# Fitting a minibinder to a universal stress protein

The target, a universal stress protein from Actinomycetota: MAAQPKNIIVGFDGSQGAQRALHAAAHLIGYGSTLTVVSVDPNGVRTEPDVLAEARAWLLERLVTASYVRRAGDAANELVTVATELGADLLVVGRRSEDGEPAPGSVSAEVVRRAACNVLVVG

The starting design, a minibinder of 94 residues: MSREKLLKIFLILFIEMVKSIEKGNEEEAREVLESFLLVVLRKKITEEELKEIVKEMKKELRERMPDYNEKMDKILDFMEEEGLKAIREREKKQ

The two are predicted to dock like this:
């Protein structure tokens, strides 16, 4: 596939892992690239401040514009679905660092297994 | 952060706000406003600085956007007022 991804999606839930994923996605943007930030609300509960508002502010401080998409449901399913719908070249996700234990069935593990596009897991 | 960079950031946020309102997307408009407030607070912008930046924004918009109108001007005034409120609340907490 192309050496420079053109259509990048990043999953963002405000966690430290997601923040590292957002940072990595921002550094992968080249000329003509698009970035879409996707949040998935498993129970419809929003944090304060809103995770998409956080991502938007962080990216704009670096003069990076993006599209912002809010979904509800299972994070892995929704991320894979959005990646397919938007024809993503690259899906970027953070790895949840659970103290003392990896999380089987984690969002990153499911996304790697299920996505049809390249996946970057940022650890 | 340079004044020029901050002006660019605020102009982008303003345009996103206008587009969100025109689409009737209240959720997006709220998210954009919250992003604006986060930038204001995290860059420790003072009341005086915010007023000066908004004055510059209006100058740029009137010069470069032929369709800049009274409704857009009111949206920018609203963003400024919310920014000023946020700055004042920060000062009370500190």

The site centres on a target helix that carries L52, A53, E54, R56, A57, L60 and E61. Around it lie the loop residues R46, D50 and L63, with R70 on a nearby strand. The binder met this surface with its first two helices. Every structure and every effect on binding described here was predicted by computation, and none was measured.

Each round changed the current lead, the best design up to that point. All changes were made in the binder.

## Along the target's central helix

Round 1 combined I9S, E31T and S35D. In the starting design, I9 on helix 1 lay against the target's L60, E61 and L63. On helix 2, E31 touched L52 and formed a salt bridge with R70, but sat near the like-charged D50. S35 hydrogen-bonded to the backbone of A53 and touched R56. The variant ranked far worse, and no reliable bound arrangement emerged. Removing a hydrophobic side chain at 9 and pressing a charge against the target helix at 35 are both plausible causes.

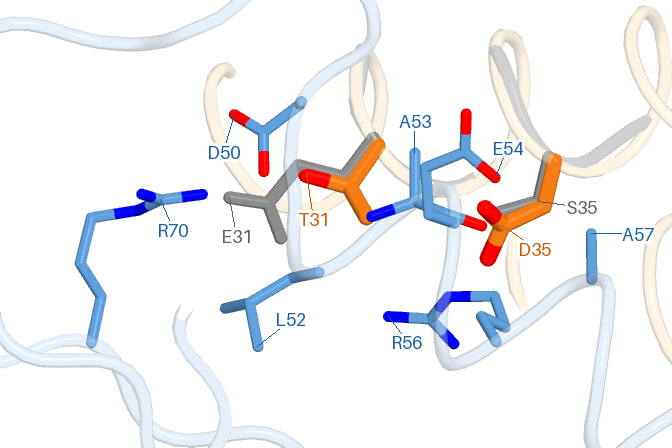
S35D and E31T laid onto the earlier design's pose near D50, A53, R56 and R70, with old side chains gray, new ones orange and target residues blue. The close-ups each come from a single predicted structure, whose polar contacts are dashed; only those that persist from model to model count as bonds in the text.

Round 2 tried R30K, E31D and L38N on helix 2. R30 had been close to the target's positive R46, E31 had paired with R70, and L38 had covered P49, A53, E54 and A57. Computed binding went down. D31 formed salt bridges with both R46 and R70 while remaining near D50, but K30 and N38 made no lasting contact. The extra ion pair probably could not repay the loss of leucine's broad nonpolar footprint.

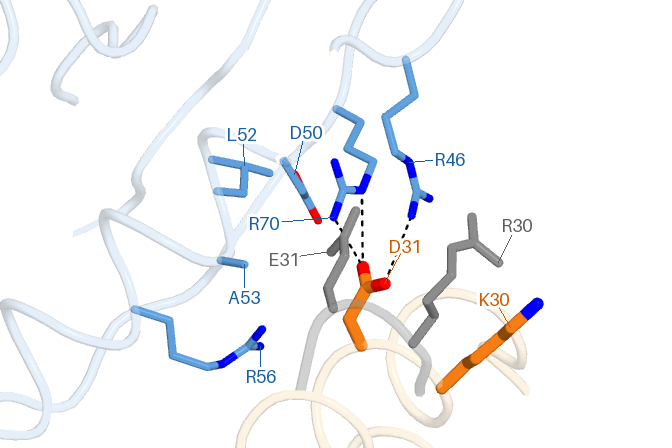
E31D and R30K with the target's R46, D50 and R70.

Round 3 made the single change S35A, removing the hydroxyl from the serine that hydrogen-bonded to the backbone of A53 and touched R56. The design ranked better and became the current lead. A35 nestled against A53, R56 and A57, and the binder's E31 traded its salt bridge with R70 for one with R56. The target's two alanines offer a shallow nonpolar surface, which a methyl group probably suits better than a hydroxyl that must shed water. Alanine also favors helix formation.

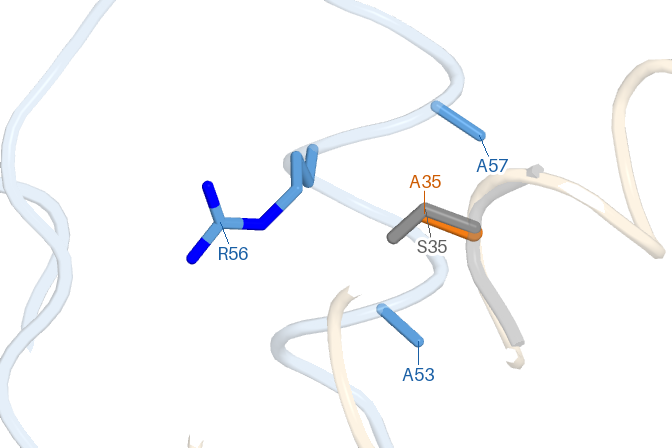
S35A with the target's A53, R56 and A57.

Round 4 brought in E16R, E31N and E34Y. E16, on helix 1, and E31 both formed salt bridges with the target's R56. E31 also touched L52 and A53, while E34 lay on A53 near the like-charged D50. Computed binding fell sharply, with no dependable placement of the binder. R56 had lost two acidic partners and been offered another arginine, a likely source of repulsion, although the tyrosine's share is unknown.

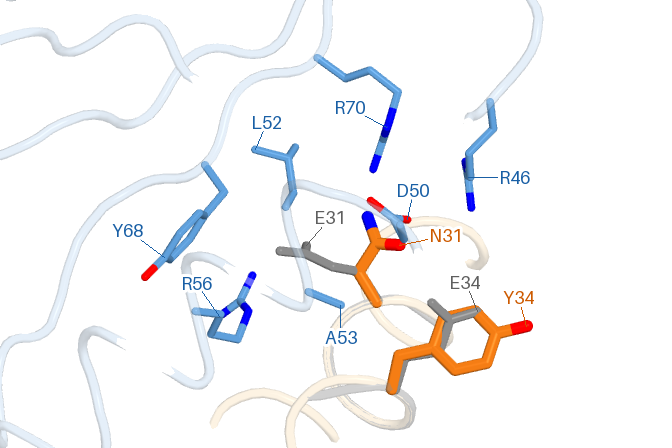
E31N and E34Y laid onto the earlier design's pose near D50, L52, A53 and R56.

## The start of helix 1

Round 5 introduced M1F, K5V and K8M. The binder's M1 rested on the target's E61, K5 hydrogen-bonded to that residue's backbone and touched L63, and K8 only grazed L63. This design ranked worse. F1 kept the contact with E61 and M8 settled against L63, but V5 lost the hydrogen bond and hardly reached L63. A short, branched valine may have been a poor substitute for the long lysine.

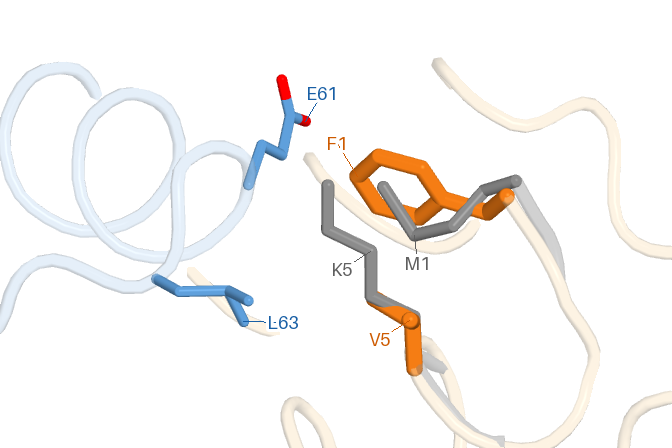
K5V and M1F with the target's E61 and L63.

Round 6 changed only the lysine that grazed L63, with K8L. Computed binding stayed about the same, and the current lead was retained. L8 made fuller contact with L63, so added hydrophobic contact at this edge of the site appeared to be worth little.

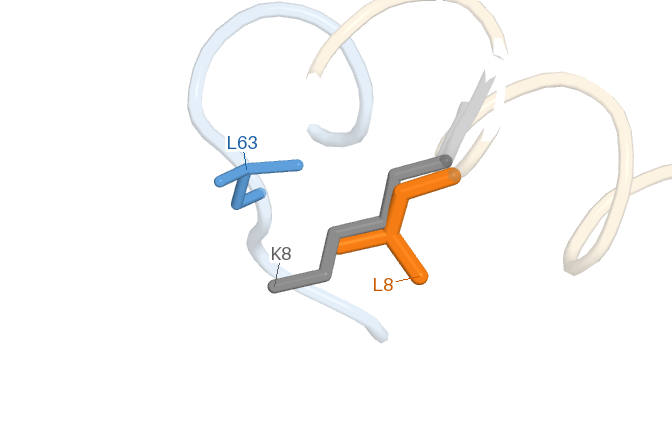
K8L with the target's L63.

## The surface around A57 and L60

Round 7 applied A35M, L38E and V39I to helix 2. All three original residues touched the target's A57. A35 also met A53 and R56, and L38 met A53 and E54. The variant ranked far worse, and the binder shifted on the target. M35 now lay against R56, A57 and L60, while E38 and I39 had no consistent contact. Methionine may have wedged the helices apart, and glutamate would be ill suited to a nonpolar spot beside the acidic E54.

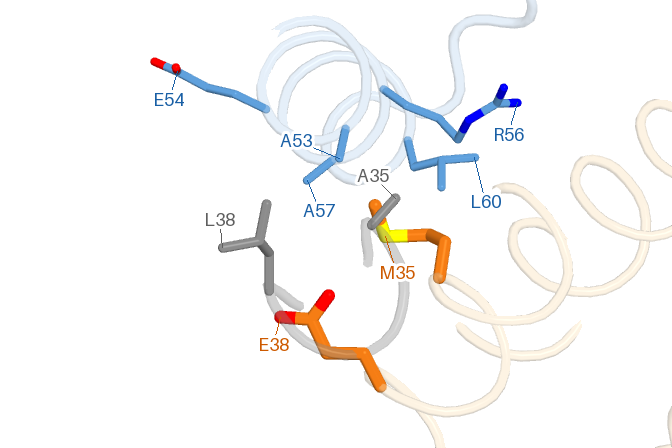
A35M and L38E with the target's A53, E54, R56, A57 and L60.

Round 8 combined I9K, R30E and R42K. I9 lay against the target's L60 and E61, R30 sat near R46, and R42 only brushed E54. Computed binding went down steeply, and the complex could not be modelled with confidence. A charged lysine facing L60 is a reasonable suspect. As in round 1, however, I9 had been replaced alongside other residues, so its role remained an inference.

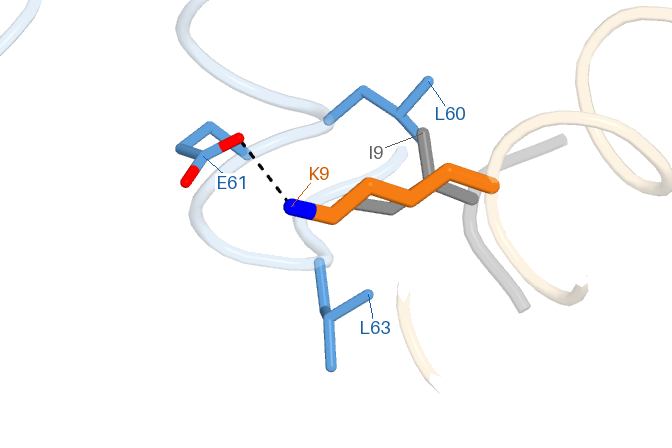
I9K with the target's L60, E61 and L63.

Round 9 joined L13A on helix 1 with E31T and V39I on helix 2. L13 had touched the target's L60, E31 had touched L52 and A53 while pairing with R56, and V39 had reached only A57. Computed binding went up, and this design became the current lead, carrying all three changes forward with A35.

T31 kept the contacts with L52 and A53 and hydrogen-bonded to D50, a suitable role for a neutral hydroxyl beside an acid. I39 extended across A57, L60 and E61, while the smaller A13 drew back from L60. No one change can be given the credit. E31T and V39I had each appeared in a much poorer variant, which shows how a combination can conceal an acceptable change.

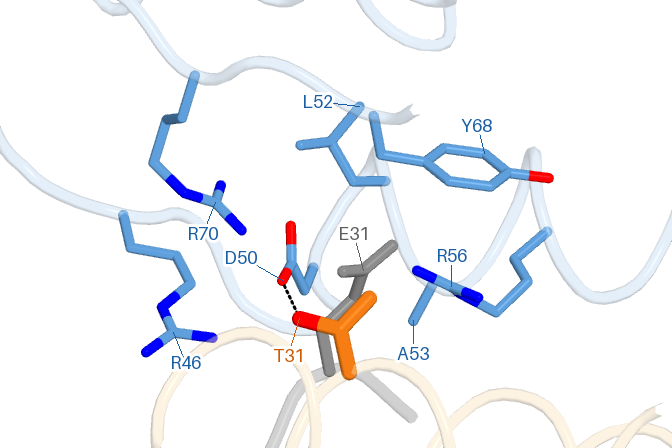
E31T with the target's D50, L52, A53 and R56.

## Around R56, R46 and R70

Round 10 tested V32S, at a helix 2 valine that leaned against the target's R56. The design ranked worse, although S32 kept that contact and added a hydrogen bond to the arginine. Arginine has a nonpolar stem as well as a charged tip, and valine's cover for that stem was probably worth more than the new bond.

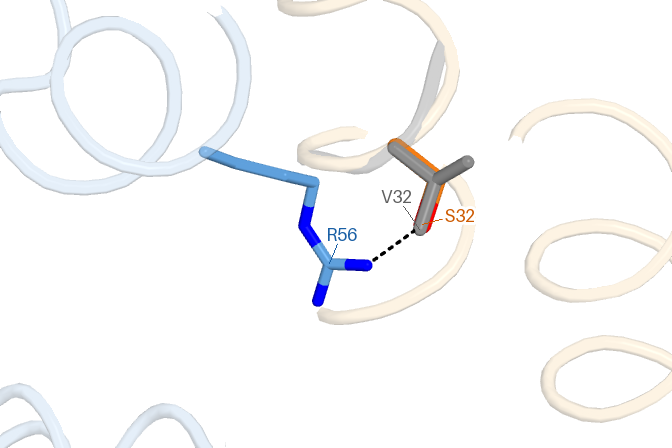
V32S with the target's R56.

In round 11, E27S replaced the helix 2 glutamate that formed a salt bridge with the target's R70. The ranking was essentially unchanged, and the change was not kept. S27 hydrogen-bonded to R46, and the binder's T31 gained hydrogen bonds to R46 and R70. These may have offset the lost ion pair.

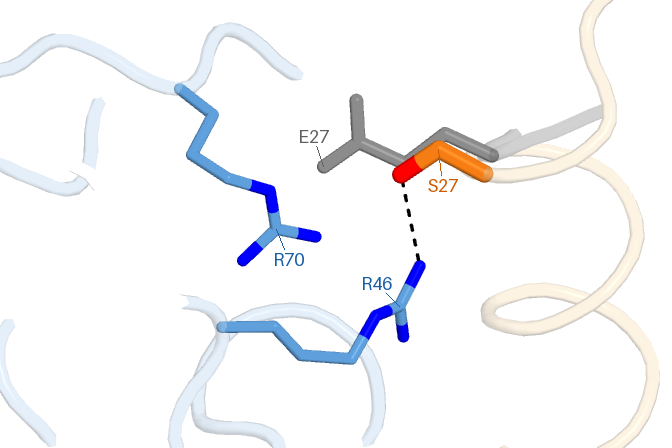
E27S with the target's R46 and R70.

Round 12 put a nonpolar side chain in place of the same partner of R70, with E27M. Computed binding held level, leaving the current lead in place. M27 lay along R70, and T31 hydrogen-bonded to that arginine. The salt bridge thus seemed dispensable, perhaps because water competes well for charges at the rim of an interface.

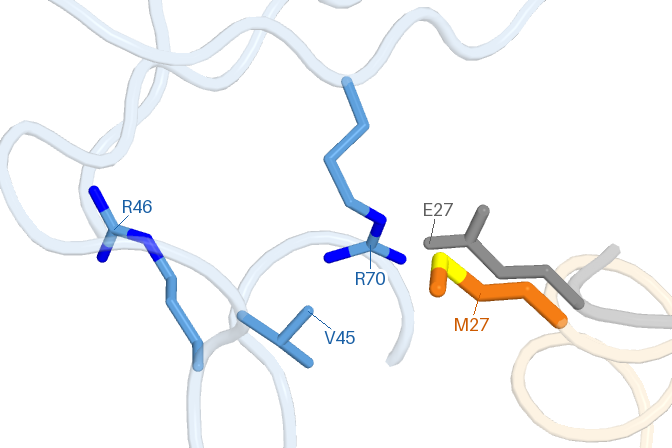
E27M with the target's V45, R46 and R70.

## The charged residues of the target helix

Round 13 made the change I39K, where isoleucine spanned the target's A57, L60 and E61. The result ranked far worse. K39 still touched A57 and E61 and formed a salt bridge with the latter, but it lost L60, and the binder's K43 no longer rested against E61. Hydrophobic cover was evidently more useful here than another ion pair, especially as R42 and K43 already supplied positive charge for E61.

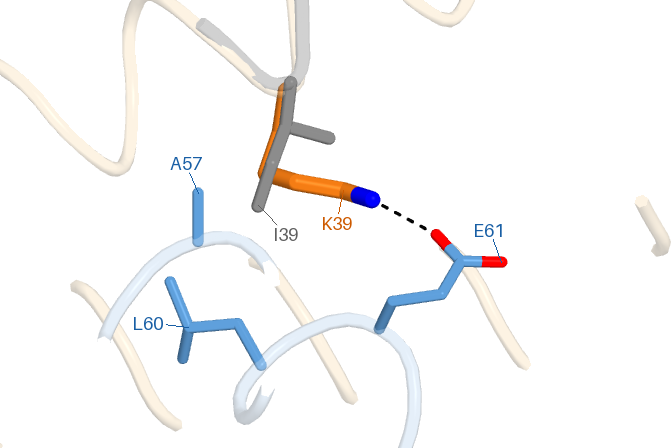
I39K with the target's A57, L60 and E61.

Round 14 neutralized three charges with E16Q, E28Q and R42L. In the current lead, E16 and E28 both formed salt bridges with the target's R56, and R42 did so with E54 and E61. Computed binding dropped a long way. Q16 kept a hydrogen bond to R56, Q28 only skimmed R56 and Y68, and L42 lost touch with the target. Together these ion pairs appeared important, but the round could not apportion the loss.

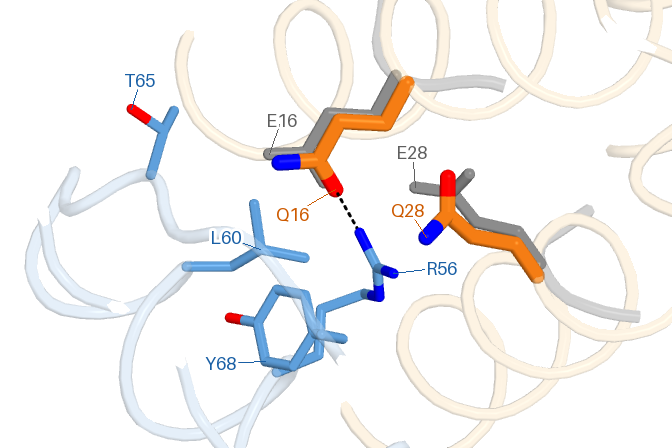
E16Q and E28Q with the target's R56, L60, T65 and Y68.

## Polar contacts on the flanks

Round 15 returned to the glutamate paired with R70, this time with E27N. It ranked about level with the current lead and was not adopted. Both N27 and T31 hydrogen-bonded to the target's R46. With serine, methionine and asparagine all giving similar results, position 27 appeared tolerant of quite different chemistry.

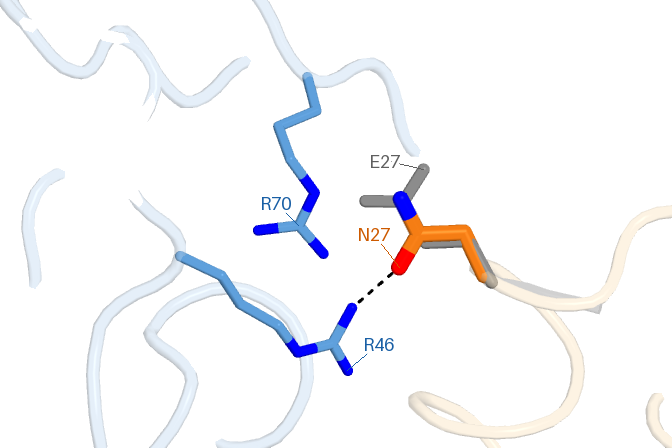
E27N with the target's R46 and R70.

Round 16 used E16K alone, reversing the charge of a residue that formed a salt bridge with R56. Computed binding went far down, and no trustworthy bound structure was obtained. The likely reason is that attraction to R56 became repulsion. This single change agreed with rounds 4 and 14, where variants lacking the acid at 16 also ranked far worse.

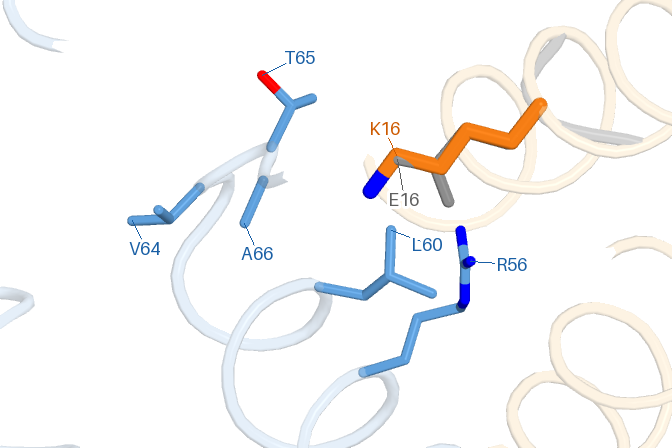
E16K laid onto the earlier design's pose near R56, L60 and T65.

## Across both binder helices

Round 17 combined K5Y, A13V and A35T. In the current lead, K5 made only slight contact with the target's E61, as did A13 with L60, while A35 fitted against A53, R56 and A57. The design ranked worse. Y5 touched E61 and L63 and hydrogen-bonded to the backbone of E61, and V13 still only grazed L60. T35 lost A53, and the binder's I39 lost L60 and E61. The branched threonine may have held helix 2 away from the target, consistent with a preference for alanine at 35.

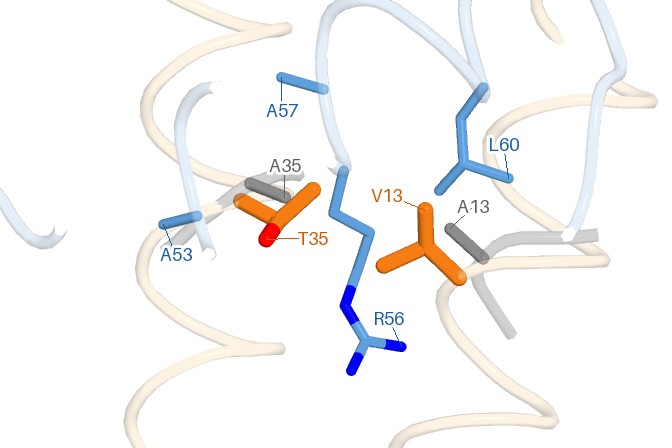
A35T and A13V with the target's A53, R56, A57 and L60.

Round 18 tried E28Y, replacing a helix 2 glutamate that paired with the target's R56. Computed binding fell markedly. Y28 lay against Y68 and hydrogen-bonded to its backbone, but the salt bridge was gone. As round 14 had hinted, R56 seemed to need an acid at 28 as well as at 16, and the new aromatic contact did not make up for it.

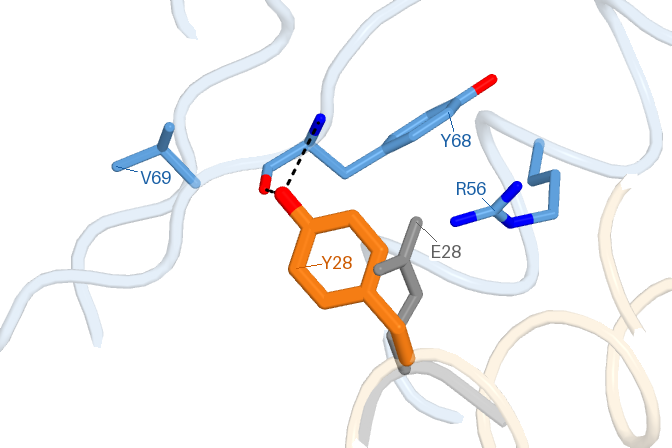
E28Y with the target's R56, Y68 and V69.

Round 19 made the changes I12S, V32P and R42W. I12 had lain against the target's L60 and L63, V32 had covered R56, and R42 had paired with E54 and E61. The variant ranked far worse and yielded no credible docked arrangement. Each change carried a possible cost: serine removed hydrophobic surface, proline could distort helix 2, and tryptophan could not form salt bridges.

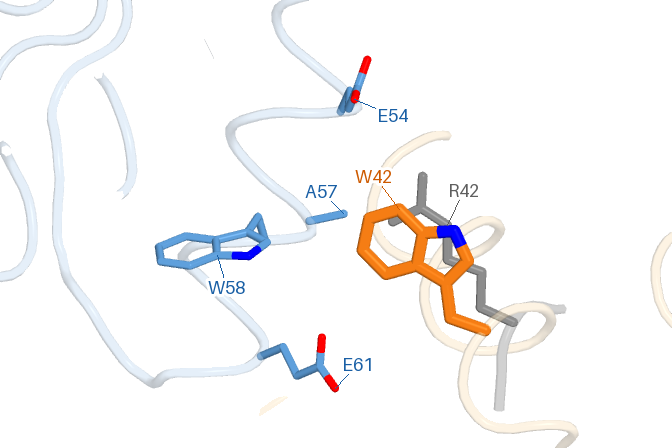
R42W with the target's E54, A57, W58 and E61.

## What the target wants

The best design was that of round 9, which differed from the start by L13A, E31T, S35A and V39I. It ranked better than the starting design, and its interface was predicted with confidence.

Its sequence: MSREKLLKIFLIAFIEMVKSIEKGNEEEARTVLEAFLLIVLRKKITEEELKEIVKEMKKELRERMPDYNEKMDKILDFMEEEGLKAIREREKKQ

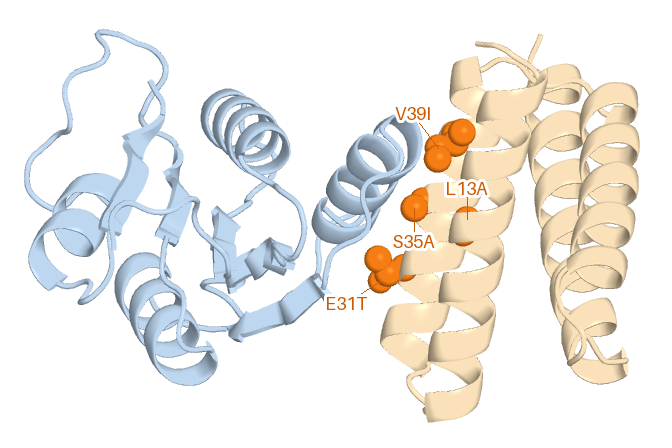
The whole final complex, with the target pale blue, the binder pale orange and the side chains that differ from the start as orange spheres.

The predictions favor nonpolar cover along the target's A53, A57 and L60. Alanine suited binder position 35, where the helices approach closely, with leucine at 38 and isoleucine at 39 beside it. Isoleucines at 9 and 12 covered L60 from helix 1, although these two positions and 38 were changed only in combinations.

Around that patch, the predictions favor complementary charge. The target's R56 was best served by glutamates at 16 and 28, with valine at 32 against its side chain. R42 and K43 supplied positive partners for the acidic stretch at E54 and E61, and neutral threonine at 31 fitted beside D50. Positions 8 and 27 offered more freedom.

The changes to avoid, by these predictions, are a positive charge at 16, loss of the acid at 28, a polar side chain at 32 or 39, and probably anything larger than alanine at 35. A new hydrogen bond or salt bridge did not raise computed binding when it displaced a well-placed hydrophobic contact.